Q: The target is NAD(+) diphosphatase from Gammaproteobacteria: MNVTTRKLPPCIIVAIRRDDAILLAQHTRHRNGVHTVLAGFVEVGETLEQAVAREVMEESGIRVKNPRYVTSQPWPFPQSLMTAFMADYADGEIVVDKKELLTADWYRYDDLPLLPPPGTVARRLIEDTVAMCRAEFE

The starting binder is a nanobody, numbered sequentially along its chain: QVQLVETGGGLVQAGGSLRLSCATSGFTSKMSARGWYRQAPGKERELVASILYGGGTEYADSVKGRFTISRDNAKNTISLEMNSLKPDDTAVYYCNIKDLVLPEDINWGQGTQVTVSS

Modelled complex:
């Protein structure tokens, strides 16, 4: 029996909330000022939640807690599976990995920079986080 | 700004080989995919091969076993080794970078012509 292998490398994308703010970053490749959430590929031997914690620490120096699955998005070219999470700030100060990010900072839910286009998973995560902030702080 | 420059196209007889190269100026990002696409006259642009930062690859069925995509992260280039070329492989070949987080953020090269004579 021949087994056809299809590669579907998993990746994570995660919105991180601290009180009334969300962690947003400007990636080095995005020249138009767009700020988005953090993302990265899952490494061998990791759970998705472990990949969330590792990527956030590597890129931003932040520890998170309570990772929660939100949705997933398969991509056809190249084939990958983007798994979307929300998480809460636990501790640490932002230390930006300059190989990936130009900037990273906490933005209040009601004073956000330029965001990803509507319809992206990144935008959905940001909007969901904003909705949680409004429910709690308004 | 990200700029992409393709080289290595040309005229080759069926059964021959070519190697395309794509130099990228700017930056490295692990949440992007790089690839080769081709467009023959009167046809839609189609994926030929793609490669992730970590090395995962994908190929169109029509080129599997004949074409190999590779990347050199230090030189910020990708390559397409094309063997056993057929007249049906005749097209303009484009390299690109596609952002996995912002999927409409796509950068294209200007293209290089590959012509396979029978």
């Amino acid at each position: 029996m021949n087994v056809t292998t299809r590669k579907l490398p998993p990746c994570i994308i995660v919105a991180i909330r601290r009180d009334d703010a969300i962690l947003l970053a400007q990636h080095t490749r995005h020249r138009n000022g767009v700020h988005t959430v953090l993302a990265g590929f899952v490494e061998v031997g990791e759970t998705l939640e472990q990949a969330v914690a590792r990527e956030v620490m590597e890129e931003s120096g932040i520890r998170v807690k309570n990772p929660r699955y939100v949705t997933s998005q398969p991509w056809p070219f190249p084939q990958s599976l983007m798994t979307a999470f929300m998480a809460d700030y636990a501790d640490g100060e932002i230390v930006v990995d300059k190989k990936e990010l130009l900037t990273a900072d906490w933005y209040r839910y009601d004073d956000l920079p330029l965001l990803p286009p509507p319809g992206t998973v990144a935008r959905r995560l940001i909007e969901d986080t904003v909705a949680m902030c409004r429910a709690e702080f308004e | 700004q990200v700029q992409l420059v393709e080289t290595g196209g040309g005229l080759v007889q069926a059964g021959g080989s070519l190697r395309l190269s794509c130099a990228t100026s700017g930056f490295t990002s692990k949440m992007s995919a790089r690839g080769w696409y081709r467009q023959a006259p009167g046809k839609e642009r189609e994926l030929v091969a793609s490669i992730l930062y970590g090395g995962g690859t994908e190929y169109a069925d029509s080129v599997k076993g004949r074409f190999t995509i590779s990347r050199d992260n230090a030189k910020n280039t990708i390559s397409l080794e094309m063997n056993s070329l057929k007249p049906d492989d005749t097209a303009v070949y484009y390299c690109n970078i596609k952002d996995l987080v912002l999927p409409e953020d796509i950068n294209w090269g200007q293209g290089t012509q590959v012509t396979v004579s029978s």

A: All the structures and outcomes here are computed predictions, plausible but unconfirmed by measurement.

Q: In the binder's CDR2, Glu58 rests against target Phe77 and Gln79. I need a binder at least as good as the starting design. Does the E58N variant clear that bar?

A: No, it is predicted to fall short, so the starting design remains the parent. Asn58 keeps Gln79 but loses Phe77. Binder Tyr37 and Lys98 now reach that ring, and Lys98 also meets target Pro78, but these gains apparently fail to compensate in this setting.

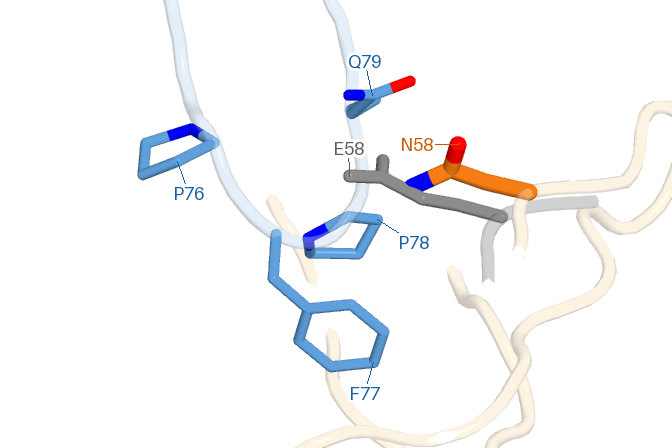
E58N beside target Phe77 and Gln79, with the old side chain gray, the new one orange and target residues blue. Dashes in these pictures mark polar contacts in a single prediction; some don't hold up in repeat predictions, and the text doesn't count them.

Q: Phe27 in CDR1 grazes target Thr28 and Arg29, while Pro103 in CDR3 lies against target Trp75. What would you anticipate from F27L with P103A?

A: Essentially no change in predicted binding, and the parent stays. Leu27 settles against target Thr28, Ala103 still meets Trp75, and binder Ile106 gains target Arg29. Both positions seem to tolerate another nonpolar side chain.

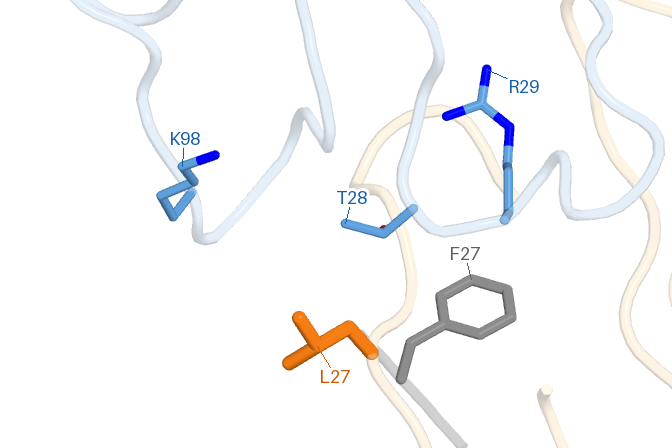
F27L near target Thr28 and Arg29.

Q: Leu52 in CDR2 contacts target Pro9, Phe41 and Pro78. In CDR3, Asp99 forms a salt bridge with target Arg29 and a hydrogen bond to His30, and Asp105 brushes both. Quick check on L52M, D99Y and D105G: gain, loss or wash?

A: A large predicted loss, with no reliable placement of the binder. Tyrosine cannot replace aspartate's charge beside Arg29, which is a plausible cause, though any of the three edits could contribute.

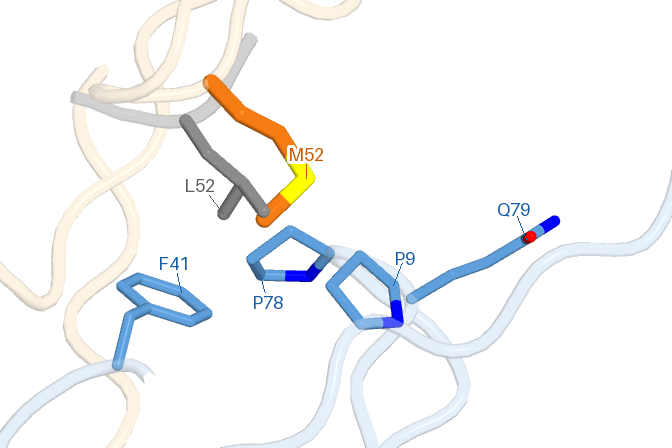
L52M among target Pro9, Phe41 and Pro78.

Q: L52P changes the leucine on that same hydrophobic patch, and P103M changes the proline beside target Trp75. How does this variant fare against the parent?

A: About equally in the prediction, so it is not kept. Pro52 only skims target Phe41 and Gln79, Met103 holds Trp75, and binder Lys98 gains target Pro78. The edits could both be neutral, or they could offset each other.

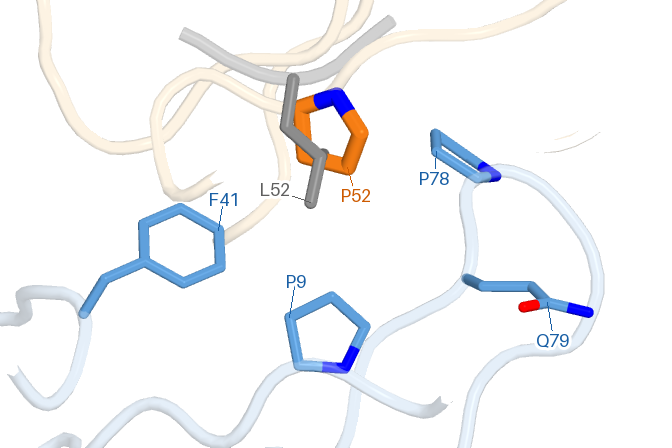
L52P with target Pro9, Phe41, Pro78 and Gln79.

Q: Binder Ser29 leans on target Arg29, which Phe27 touches lightly. Is the binder improved by F27I with S29D?

A: It appears not; predicted binding worsens, and the binder's position becomes uncertain. Aspartate might seem a good partner for arginine, but target Glu100 is also nearby and could repel it. Its effect cannot be separated from that of F27I.

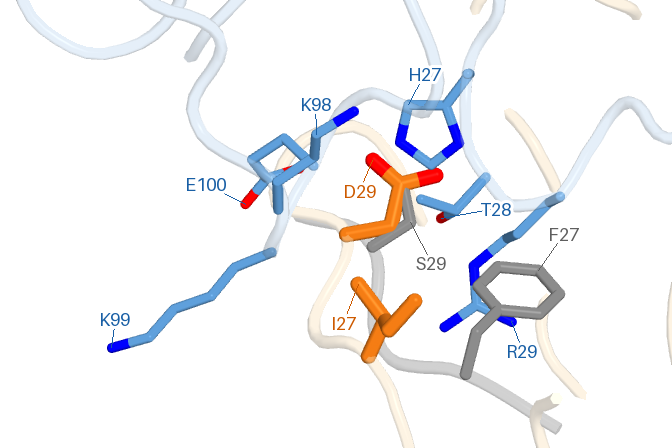
S29D and F27I near target Thr28, Arg29 and Glu100.

Q: Val101 in CDR3 sits against target Ile13, and Leu52 against the patch around target Phe41. Does L52I with V101T weaken binding?

A: Yes, the prediction is far worse, with no trustworthy contacts to inspect. Both edits look mild, yet threonine brings a hydroxyl to a nonpolar contact, and isoleucine branches closer to the backbone than leucine. Either could spoil the fit.

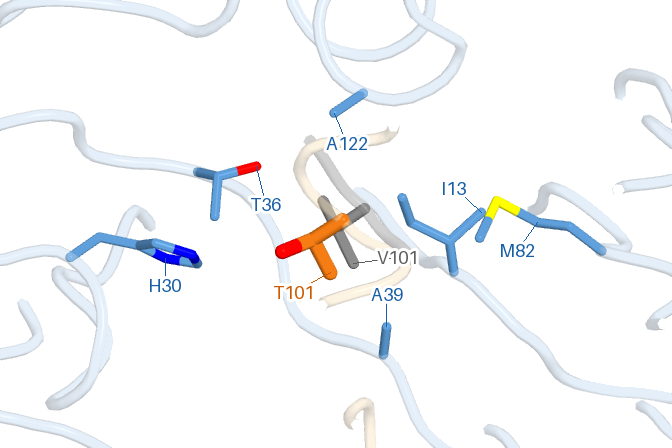
V101T among target Ile13, Thr36, Ala39 and Ala122.

Q: V101S also replaces the valine beside target Ile13, and T57E changes a CDR2 residue with no steady target contact. Does that pair at least match the parent?

A: No, it is predicted to fall far short, and no dependable complex emerges. Two variants with a polar residue at 101 now fare badly, suggesting that this spot prefers a hydrophobic side chain, although the new charge at 57 may also matter.

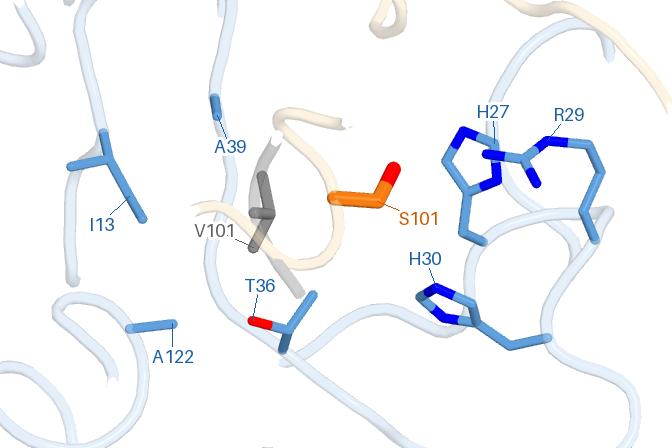
V101S near target Ile13, Thr36 and Ala39.

Q: Ile97 in CDR3 makes only glancing contact with target Arg29. What would you expect from I97Q?

A: Essentially no change in modelled binding, so the parent stands. Gln97 has no persistent target contact, while binder Phe27 picks up target Arg31. Position 97 probably contributes little to the interface.

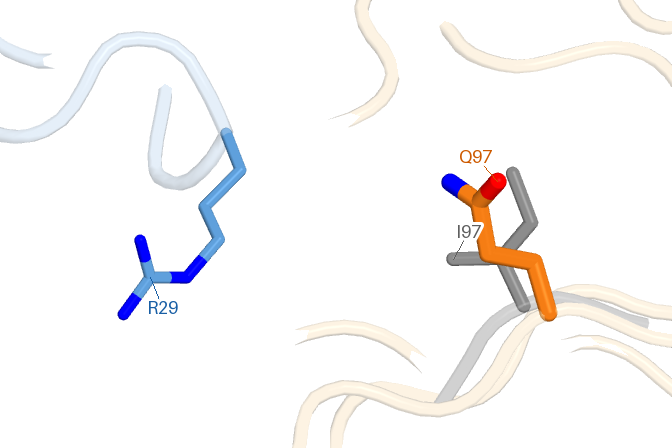
I97Q near target Arg29.

Q: Ser50 in CDR2 grazes target Pro78, and Leu102 in CDR3 nestles against target His30, Val34 and Pro116. S50T with L102N: gain, loss or wash?

A: A predicted loss, with the binding arrangement unresolved. Asparagine is shorter and more polar than leucine and would probably cover Val34 and Pro116 poorly, but this pair does not isolate it.

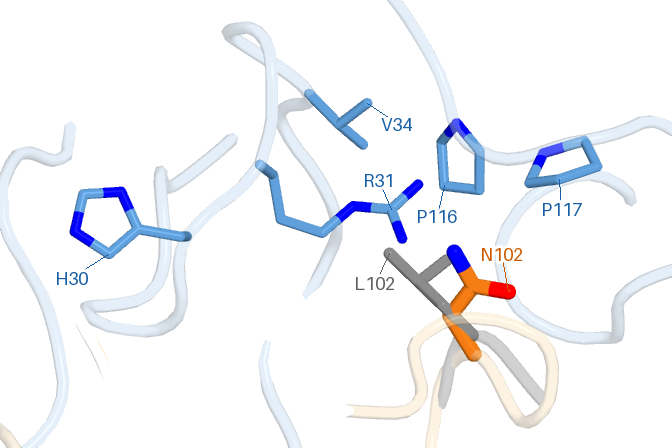
L102N beside target His30, Val34 and Pro116.

Q: Binder Thr28 lightly touches the target's Thr28, Lys99 and Glu100. Binder Ser29 contacts target Arg29, and Asp105 skims Arg29 and His30. How does a variant with T28H, S29Q and D105N fare?

A: It fares worse in the prediction and cannot be placed with confidence. Larger side chains may crowd CDR1, or removing a negative charge near Arg29 may cost something. No contacts are available to distinguish these ideas.

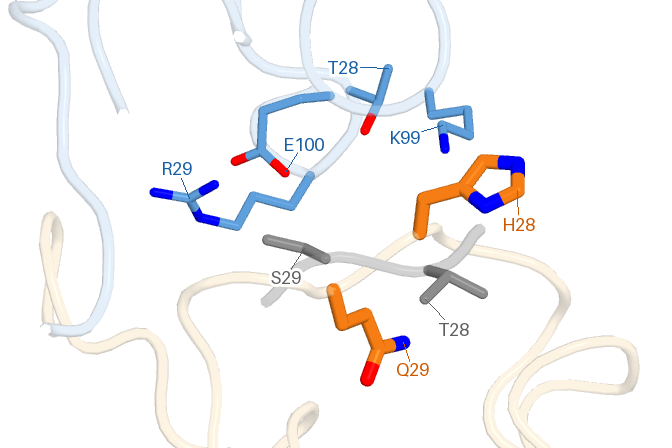
S29Q and T28H near target Thr28, Arg29, Lys99 and Glu100.

Q: The parent still has Pro103 against target Trp75. Is it improved by P103M alone?

A: It appears so: predicted binding improves, and this variant becomes the parent. Met103 has the same partner, so the contacts alone do not explain the gain. A long, flexible side chain may fit the indole ring better, or losing proline may relax the loop. The result also suggests that L52P cancels this benefit when the two are paired.

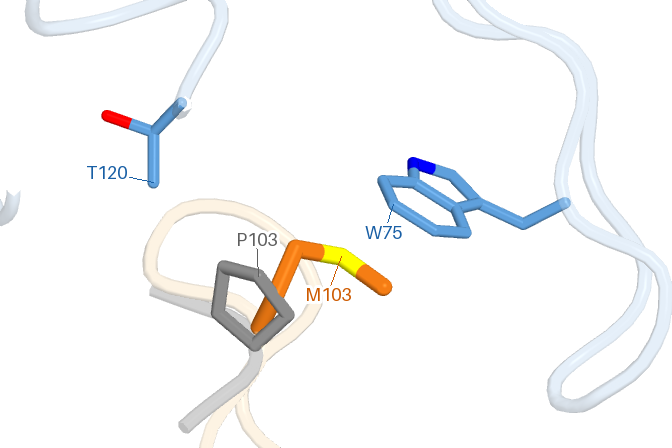
P103M with target Trp75 and Thr120.

Q: In this parent, Phe27 rests on target Arg29. Val101 lightly touches several target residues, including Ile13 and Ala39, and Leu102 contacts target His30, Val34 and Pro116. Do F27D, V101Q and L102R weaken binding?

A: Yes, severely in the prediction, leaving no credible bound arrangement. Three hydrophobic side chains become polar or charged together. Burying such groups without suitable partners is costly, which may explain the decline.

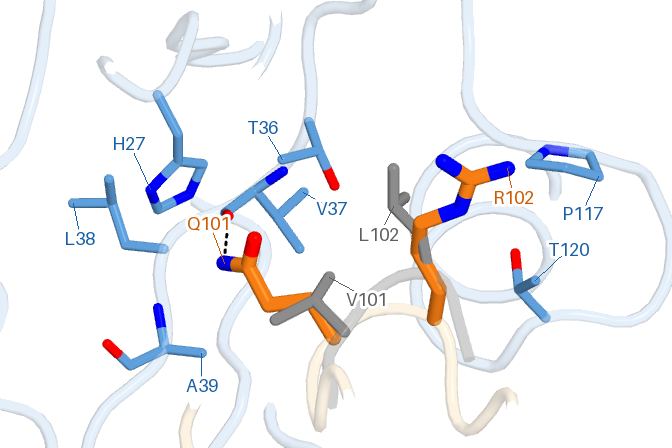
V101Q and L102R near target Thr36, Ala39, Pro117 and Thr120.

Q: F27I changes the ring on target Arg29, L52R the leucine on target Pro9, Phe41 and Pro78, and L102H the leucine by target Val34. Is this variant at least as good as the parent?

A: No, its computed binding falls far short, and its placement is unreliable. Arginine brings a charge to one nonpolar patch and histidine a polar ring to another, so several contacts may suffer at once.

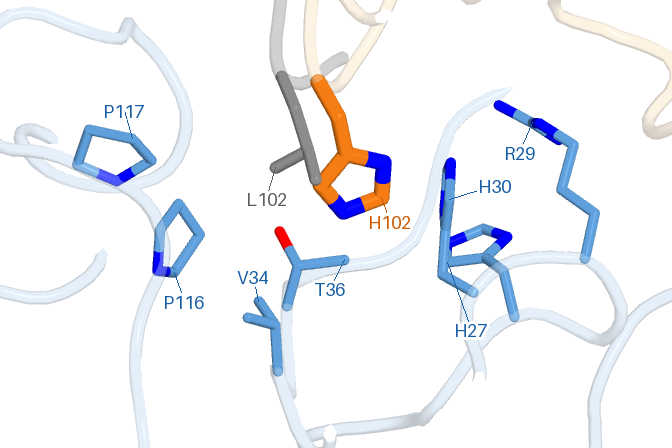
L102H among target His30, Val34 and Pro116.

Q: Binder Ser29 now hydrogen-bonds to target Arg29, while Asp99 keeps its salt bridge to Arg29 and its hydrogen bond to His30. What would you anticipate from S29N with D99V?

A: A steep predicted decline, without a well-defined complex. Valine's side chain can make neither of those polar interactions. Both variants lacking Asp99 fare much worse, which points to its importance, though each carries other edits.

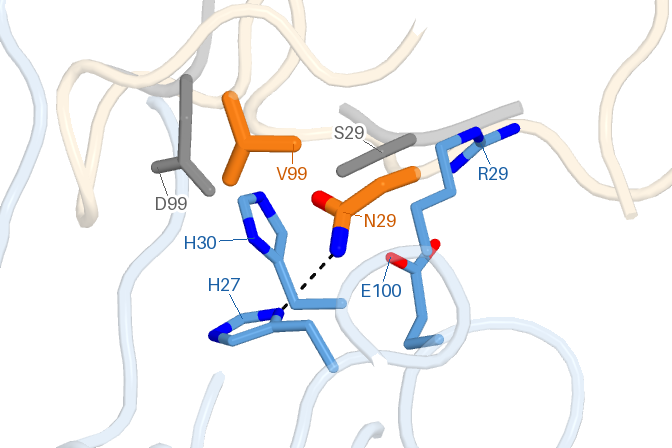
D99V and S29N near target Arg29, His30 and Glu100.

Q: Binder Phe27 lies against target Arg29, and Ser50 brushes target Phe77 and Pro78. Binder Glu58 now forms a salt bridge with target Arg6 and touches Gln79. F27Y, S50T and E58N: gain, loss or wash?

A: A predicted gain, and all three edits enter the parent. Tyr27 stays on Arg29. Thr50 presses against Pro78 and hydrogen-bonds to Gln79, while Asn58 bonds to the backbone of target Pro76 and contacts Phe77 and Gln79. Binder Leu52 also reaches Gln79, and backbone hydrogen bonds link binder Gly56 to Gln79 and binder Lys30 to target Glu100.

Threonine offers both a methyl and a hydroxyl, which seems to suit the adjacent proline and glutamine. E58N is unfavorable alone in the starting design, as is S50T paired with L102N, so context probably matters and no single edit earns the credit.

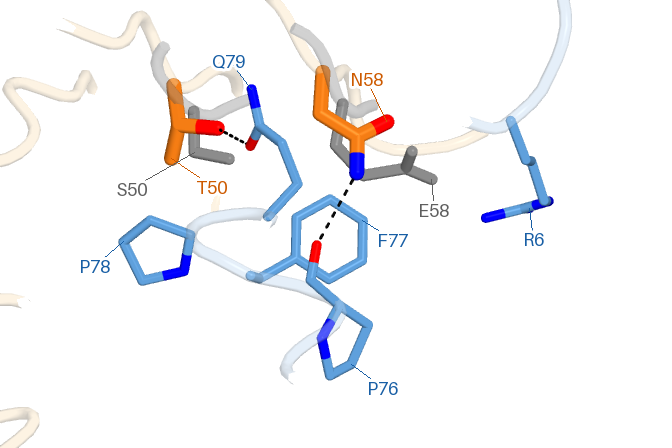
E58N and S50T with target Arg6 and the loop from Pro76 to Gln79.

Q: Binder Tyr27 contacts target Arg29, and Tyr59 in CDR2 just reaches target Phe77. How does Y27F with Y59F compare with the parent?

A: It is predicted to fare better and becomes the new parent. The restored Phe27 lies against target Lys99 and Glu100, while Phe59 only skims target Arg6 and Phe77. Each edit removes a hydroxyl and keeps the ring. The new seating of Phe27 may help, but either edit could be responsible.

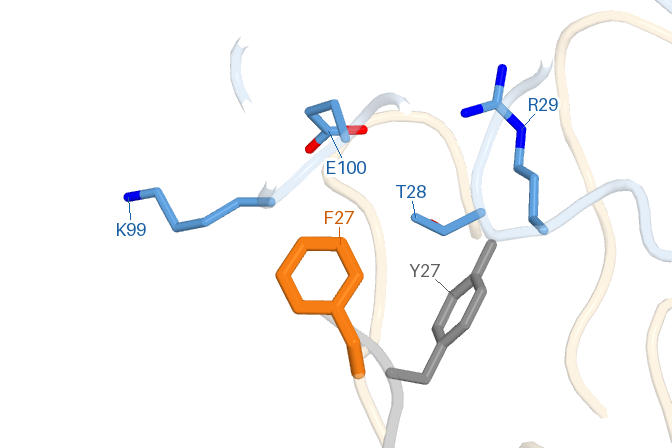
Y27F among target Arg29, Lys99 and Glu100.

Q: Binder Thr28 now has no steady partner, and Gly56 in CDR2 makes a backbone hydrogen bond to target Gln79. Is the binder improved by T28I with G56H?

A: It appears so in the prediction, and both edits carry forward. His56 keeps that bond and adds contact with target Pro9, while Ile28 finds no lasting partner. Binder Met31 loses target Cys11, and binder Thr57 loses a backbone bond to Gln79. The histidine ring against proline may outweigh those losses, though an indirect effect of Ile28 is possible.

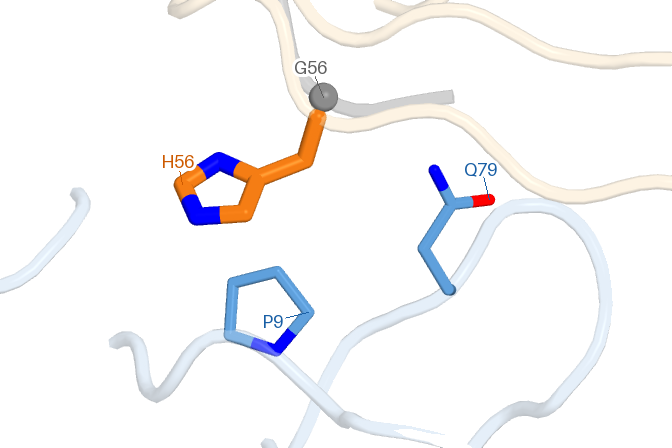
G56H beside target Pro9 and Gln79.

Q: In CDR3, Leu100 sits against target Phe41 and Pro78, and Ile106 against target Arg29. Does L100S with I106V weaken binding?

A: Yes, predicted binding drops sharply and the binder has no reliable position, so the parent stays. Serine would probably leave the hydrophobic patch poorly covered, though shortening residue 106 may add to the loss.

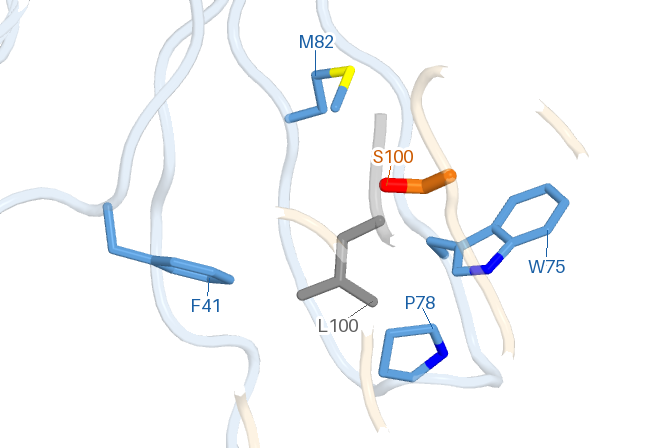
L100S among target Phe41, Trp75, Pro78 and Met82.

Q: Which design comes out best overall?

A: The one carrying T28I, S50T, G56H, E58N, Y59F and P103M. It is predicted to bind far better than the start, and its interface is modelled with confidence.

Its sequence is: QVQLVETGGGLVQAGGSLRLSCATSGFISKMSARGWYRQAPGKERELVATILYGGHTNFADSVKGRFTISRDNAKNTISLEMNSLKPDDTAVYYCNIKDLVLMEDINWGQGTQVTVSS

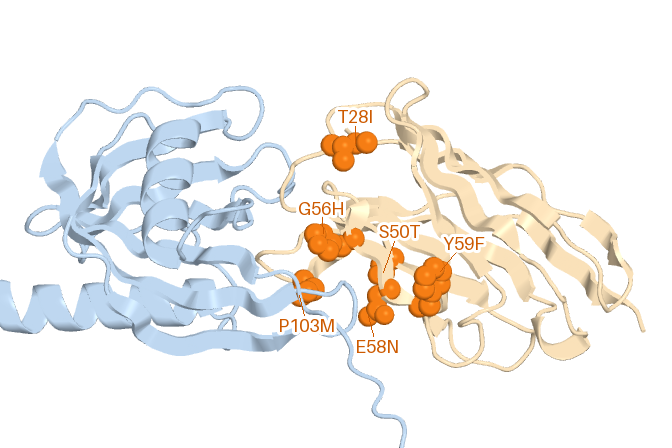
The final complex, with the target pale blue, the binder pale orange and side chains that differ from the start as orange spheres.

Q: What does this target want from a binder?

A: The predictions favor hydrophobic cover around target Phe41, supplied by binder Met31, Leu52 and Leu100. They also favor Leu102 against target His30, Pro116 and Thr120, and Met103 against target Trp75 and Pro78. P103M is the only edit shown to help by itself.

Along the target loop from Pro76 to Gln79, they favor compact hydrogen-bonding side chains, with binder Thr50 and Asn58 together and His56 reaching toward target Pro9. At target Arg29 and His30, they favor the negative charge of binder Asp99. Nearby, the binder's small Ser29 bonds to target Arg29 and Glu100, and its aromatic Phe27 lies along Lys99 and Glu100.

They disfavor removing Asp99, enlarging Ser29, or putting polar or charged residues at binder positions 100 to 102, even at Val101, whose contacts become light. Those warnings all come from combined edits, so the overall pattern is firmer than the verdict on any one substitution.